# Tuning a minibinder against molybdenum cofactor guanylyltransferase

An arginine on a target loop meets aromatic, amide and acidic side chains from a single binder helix. The target is molybdenum cofactor guanylyltransferase from Parvularculaceae, and the minibinder has 64 residues. All structures and binding effects here are computed, not measured.

Target: MRIAVILSGGKASRMGGADKGALELNGKRLIDIVIDRLAPQADQVLISGPRNYETGLVNVPDRRDGPAGPAGGLWSALAWIQYNYPAETVGFFTAPVDGPFLLSDLCERLHASEKSSVAKDEAGLHPTFAWWRIEDLDTAFNEIVVNEGVSLKSLAKAAAAKEVSFPGDHYFRNINTPEDLAAAEAEGARL

Starting binder: LSPKQEKKLKRATRALNFQAHYDTKLLRKQMKNASGEDRKKYKKEFISDMKKHLKNFLDVVDSL

A model of the two together, with the target as the first chain:
Amino acid sequence: MRIAVILSGGKASRMGGADKGALELNGKRLIDIVIDRLAPQADQVLISGPRNYETGLVNVPDRRDGPAGPAGGLWSALAWIQYNYPAETVGFFTAPVDGPFLLSDLCERLHASEKSSVAKDEAGLHPTFAWWRIEDLDTAFNEIVVNEGVSLKSLAKAAAAKEVSFPGDHYFRNINTPEDLAAAEAEGARL
Amino acid sequence: LSPKQEKKLKRATRALNFQAHYDTKLLRKQMKNASGEDRKKYKKEFISDMKKHLKNFLDVVDSL
């Protein structure tokens, strides 16, 4: 079973009070763009974060007993998958809600049978776009102090994730500001 | 219910069961050695969290 998790929340990603998933690019919410890109390449799509966005998908908010910061979403998604699908998958894919330019074959390119992986391109490392093996996450979370903030870069290092290279700097662009949104619309961003 | 509505309700039921299971497990762990002020805090957090989970479930039911 191939499971994809959209990272739509966590304390750090709600900066400025704006809900990025509800922001519209060319008249379509970022959450809906990312769902439409991931759904064809996954058997299930989950939303990690505080909102369902009226999508009807499974929505897993950060749990109180998980780490602070971006890794809290992964911790909560891991617990969900282990509770509901304990023998049906060996890992899951992630993508951030603010990264709507992801490839239609991203999951295929990231997948590795023996290792977790994170995306890298000419702009750098993008650990929100990743394949996480459950075994690797279990190991990494056992090594990390849960009471403190944990970055996805630190988690990927603890999980011994490999880096998967992609061309250019387009596919993992984030929409972080109104200027980013305006620039993307001016470019005629493809959906 | 349509097949789409049935799937939506099944997902919401699983979500509520998951959250109740782990919220209860967390509360038991927190209460085991807690002092008076911490016990009050943990109970308040549990109630608040369970209210959110129930609200999410009921919103799905209302949308059917």

Each variant is compared with the reference, the best design so far. Every residue named here with a number of 56 or higher is the target's, and the rest are the binder's.

## E45->K

Q: Does E45->K enhance predicted binding?

A: No, it reduces it. E45, on the binder's second helix, forms a salt bridge with target R64. Lysine probably repels that arginine, though the variant cannot be placed reliably.

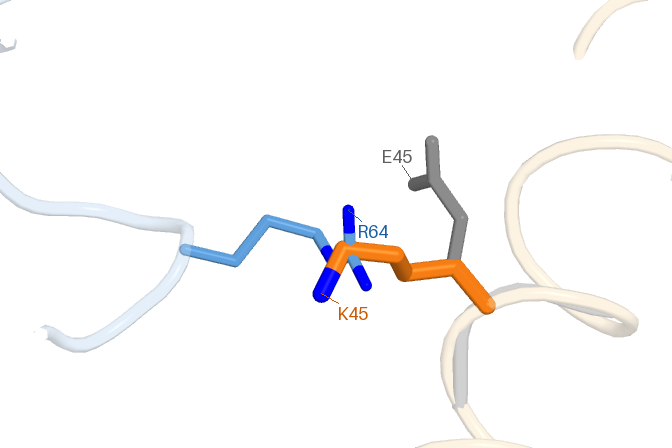
E45->K near target R64, overlaid on the earlier pose, with the old side chain gray, the new orange and the target blue. Here and below, any dashes link polar atoms that lie close in one sampled model; the text follows the consensus of the predictions, so the two can differ.

## R14->Q

Q: Is R14->Q predicted to bind worse than the reference?

A: No, it is better, and becomes the reference. On the first helix, R14 only grazes target W80, N84 and Y85. Glutamine rests against W80, perhaps because a shorter, neutral side chain fits better beside that ring.

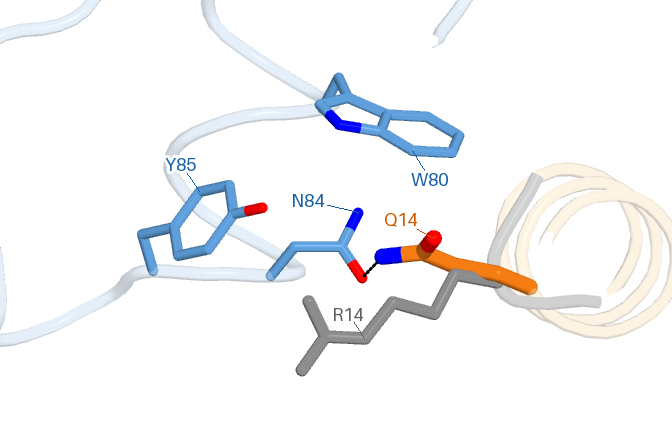
R14->Q beside target W80, N84 and Y85.

## R11->F

Q: Would R11->F strengthen the modelled grip?

A: No, it stays roughly where it was, so R11 remains. Phenylalanine keeps this first-helix contact with target V58 but cannot hydrogen-bond to the G56 backbone. A new contact between binder L26 and R64 may compensate.

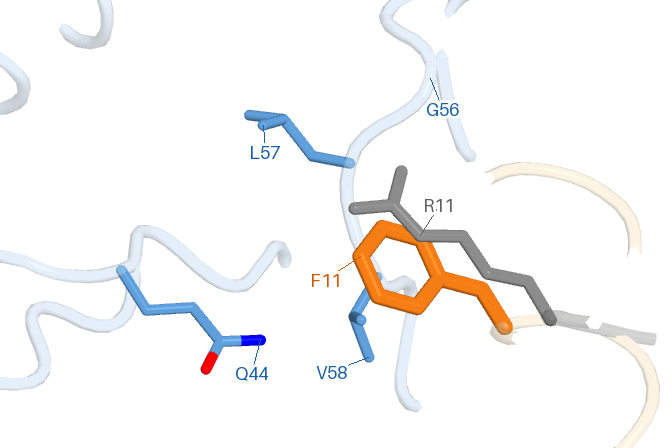
R11->F beside target G56, L57 and V58.

## Y22->V

Q: Does Y22->V enhance predicted binding?

A: No, it reduces it. From the first helix, Y22 lies against target R63, A79 and Y83, with hydrogen bonds to R63 and the A79 backbone. Valine keeps only the R63 packing, and binder F18 loses touch with R63. Valine seems too short for this surface.

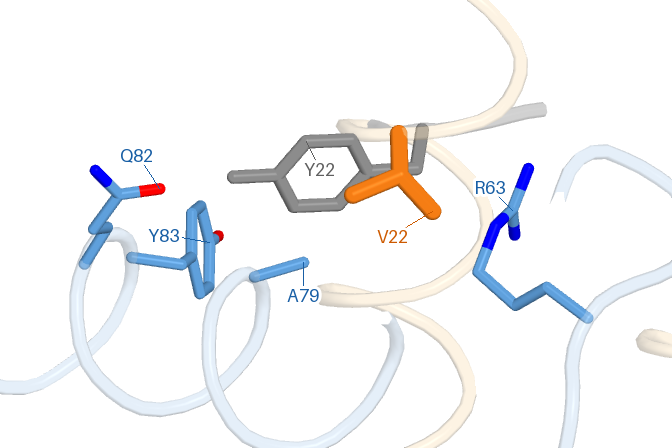
Y22->V among target R63, A79 and Y83.

## Q14->F + Q19->E + E45->N

Q: Is Q14->F + Q19->E + E45->N predicted to bind worse than the reference?

A: Yes, far worse. In the reference, Q14 touches target W80, Q19 hydrogen-bonds to R63 and E45 pairs with R64. The variant has no trustworthy pose, and no single change can be blamed.

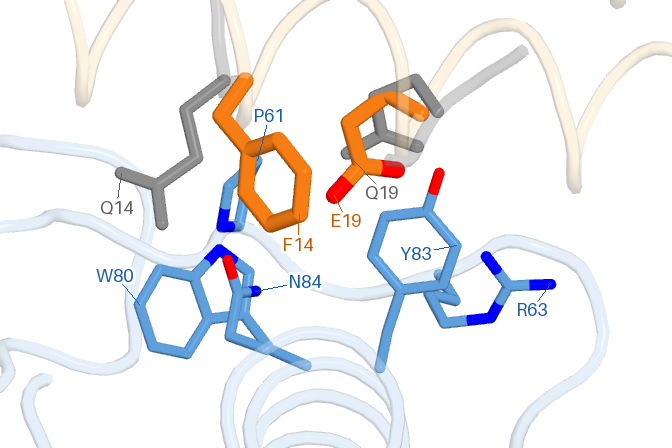
Q14->F + Q19->E near target P61, R63 and W80.

## Y22->M

Q: Would Y22->M strengthen the modelled grip?

A: Yes, it strengthens it, and is carried forward. Methionine gives up tyrosine's hydrogen bonds and Y83 contact but nestles against target R63, W75 and A79, while binder D49 gains packing against R64. Taken with valine's result, this suggests that hydrophobic reach matters more than a ring.

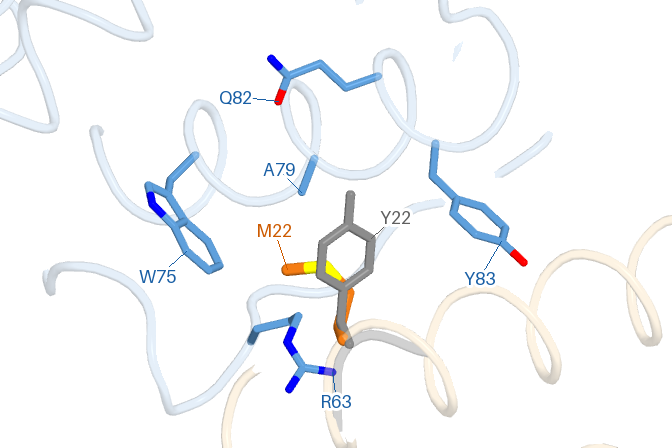
Y22->M among target R63, W75, A79 and Y83.

## R11->Q + E45->I + D49->E

Q: Does R11->Q + E45->I + D49->E enhance predicted binding?

A: Yes, it enhances it, and all three enter the reference. Q11 preserves arginine's contacts with target G56 and V58. On the second helix, I45 gives up its salt bridge to R64, while the longer acid at 49 keeps its own. Binder K7 gains a hydrogen bond to the G56 backbone, and F18 and Q19 reach P61. The credit cannot be divided, but one acid facing R64 appears sufficient.

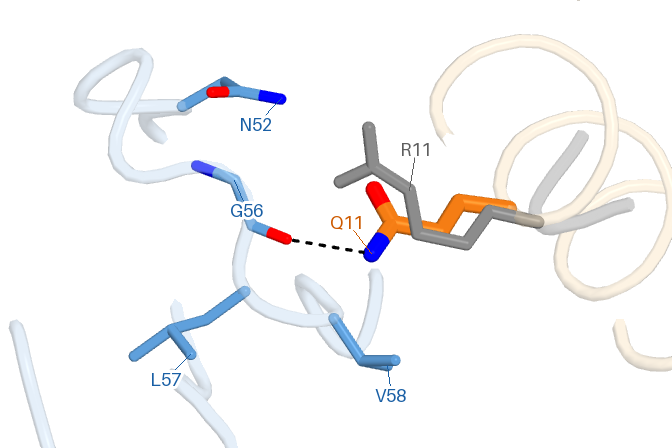
R11->Q beside target G56, L57 and V58.

## H53->E

Q: Is H53->E predicted to bind worse than the reference?

A: No, it is equivalent, and H53 stays. Either residue at this second-helix position merely brushes target R63, so the acid is probably too distant to help.

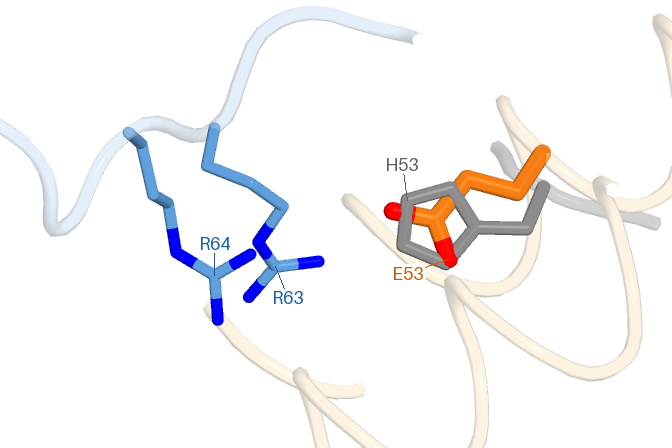
H53->E near target R63 and R64.

## H21->Y

Q: Would H21->Y strengthen the modelled grip?

A: No, it weakens it greatly. H21, on the first helix, leans on target Y83. The larger ring may not fit, but without a dependable pose the cause remains uncertain.

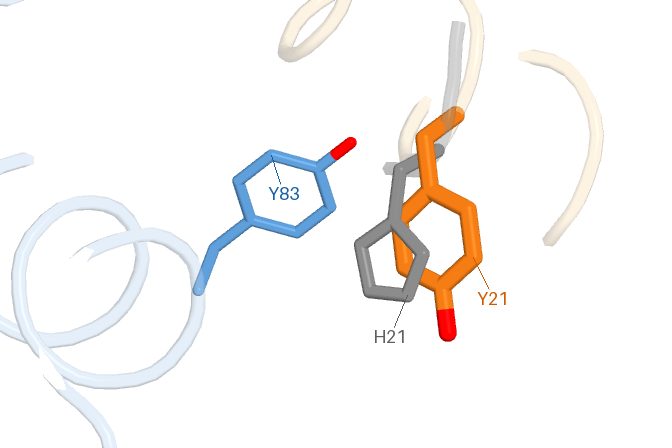
H21->Y beside target Y83.

## F18->Y

Q: Does F18->Y enhance predicted binding?

A: No, it reduces it. On the first helix, F18 sits among target P61, R63, A79, W80 and Y83. Tyrosine hydrogen-bonds to the S76 backbone but leaves P61 and R63. Binder Q19 also loses P61, and E49 its salt bridge, so accommodating the hydroxyl may shift the binder.

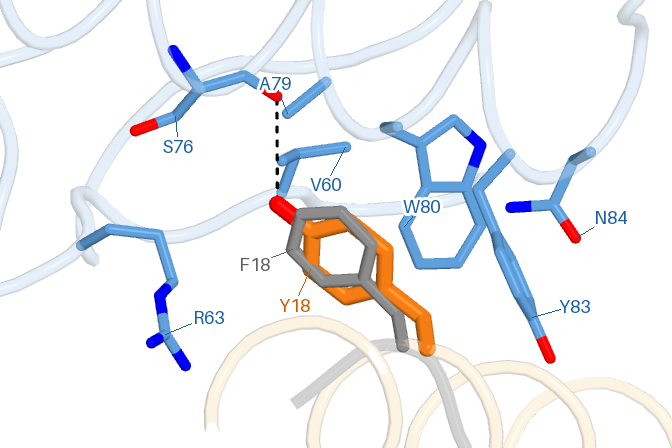
F18->Y among target R63, S76, A79, W80 and Y83.

## K7->Q + N17->S + Q30->N

Q: Is K7->Q + N17->S + Q30->N predicted to bind worse than the reference?

A: No, it is equivalent, and none of these first-helix changes is kept. Q7 retains lysine's hydrogen bond to the target G56 backbone, S17 trades packing against Y83 for a hydrogen bond, and N30 loses only a faint touch on R64.

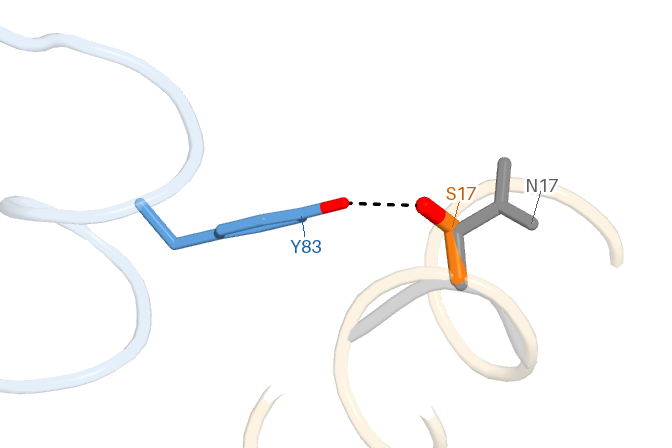
N17->S beside target Y83.

## E49->I

Q: Would E49->I strengthen the modelled grip?

A: No, it weakens it sharply. E49 lies against target R64 and pairs with its charge, whereas isoleucine makes no lasting contact. Binder M22 also loses A79 and L26 loses D65, despite new contacts from K7 and Q19. With I45 already present, removing R64's remaining acidic partner is the likely cost.

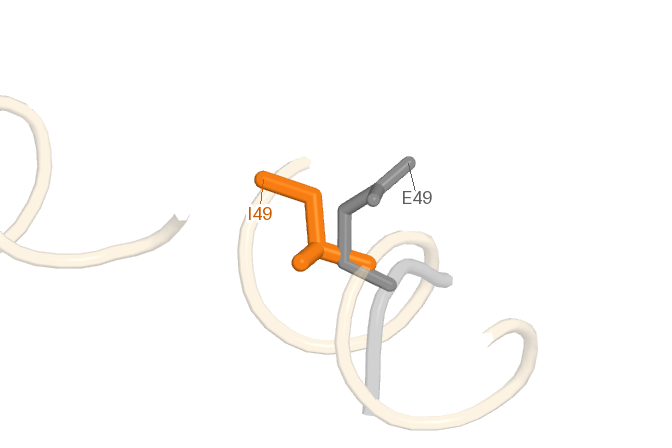
E49->I, with the old binder overlaid on the new pose and no target residue near enough to draw.

## Q19->W + L26->E + E49->Q

Q: Does Q19->W + L26->E + E49->Q enhance predicted binding?

A: No, it reduces it greatly. W19 touches target P61 and R63 without glutamine's hydrogen bond. E26 puts a negative charge beside acidic D65, where leucine packed, and Q49 meets R64 without a salt bridge. Binder K7 and F18 lose contacts too. Any of the three changes could contribute.

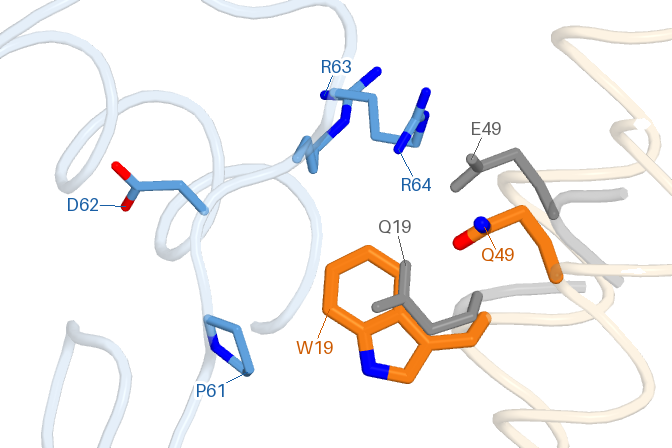
Q19->W + E49->Q along target P61, D62, R63 and R64.

## D23->T

Q: Is D23->T predicted to bind worse than the reference?

A: Yes, far worse. D23, on the first helix, forms a salt bridge with target R63, while threonine offers only a neutral hydrogen bond. The charge appears important, and a new hydrogen bond from binder Q14 to N84 does not make up for it.

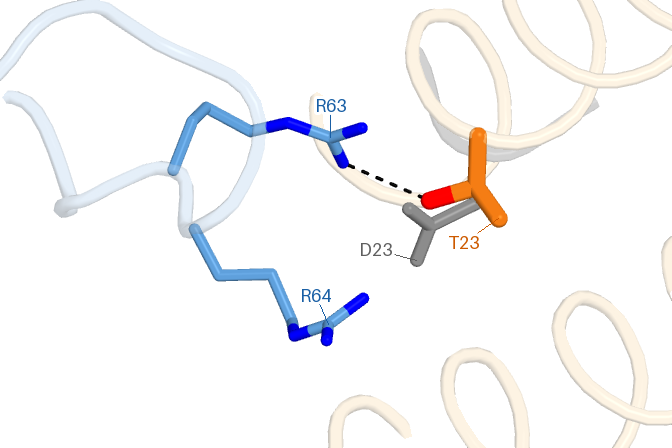
D23->T near target R63 and R64.

## N17->I

Q: Would N17->I strengthen the modelled grip?

A: No, it weakens it. Both side chains rest against target Y83, and binder Q14 even gains contact with N84, so the contacts do not explain the loss.

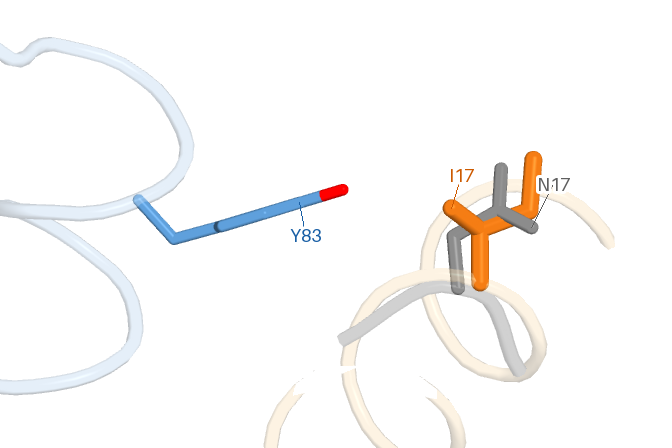
N17->I beside target Y83.

## What this target wants

The best design carries R11->Q + R14->Q + Y22->M + E45->I + D49->E. It is predicted to bind far better than the start, with a confidently modelled interface.

Final binder: LSPKQEKKLKQATQALNFQAHMDTKLLRKQMKNASGEDRKKYKKIFISEMKKHLKNFLDVVDSL

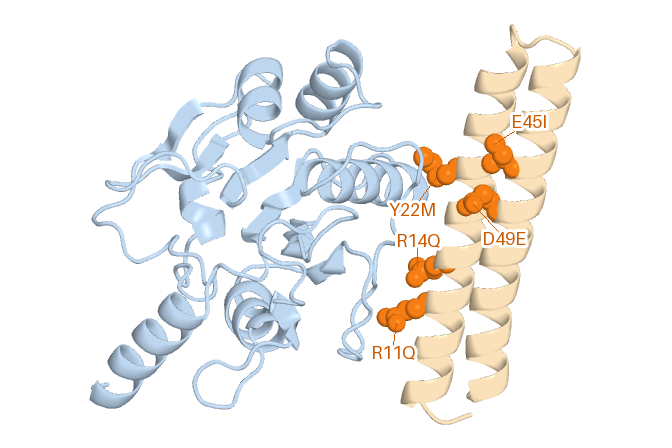
The final complex, with the target pale blue, the binder pale orange and side chains that differ from the start as orange spheres.

The predictions favor an acid for each of the target loop's arginines: binder D23 for R63 and E49 for R64. Between that loop and the target helix, they favor phenylalanine at 18 and flexible, hydrophobic methionine at 22. Around this core, Q14 meets W80, N17 and H21 meet Y83, Q19 hydrogen-bonds to R63, and L26 rests against D65. Positions 7, 11, 30 and 53 appear more tolerant.

The predictions argue against neutralizing 23 or 49, and against lysine at 45, valine at 22, isoleucine at 17 and tyrosine at 18 or 21. An acid facing target D65 is also suspect, though it is tested only alongside other changes.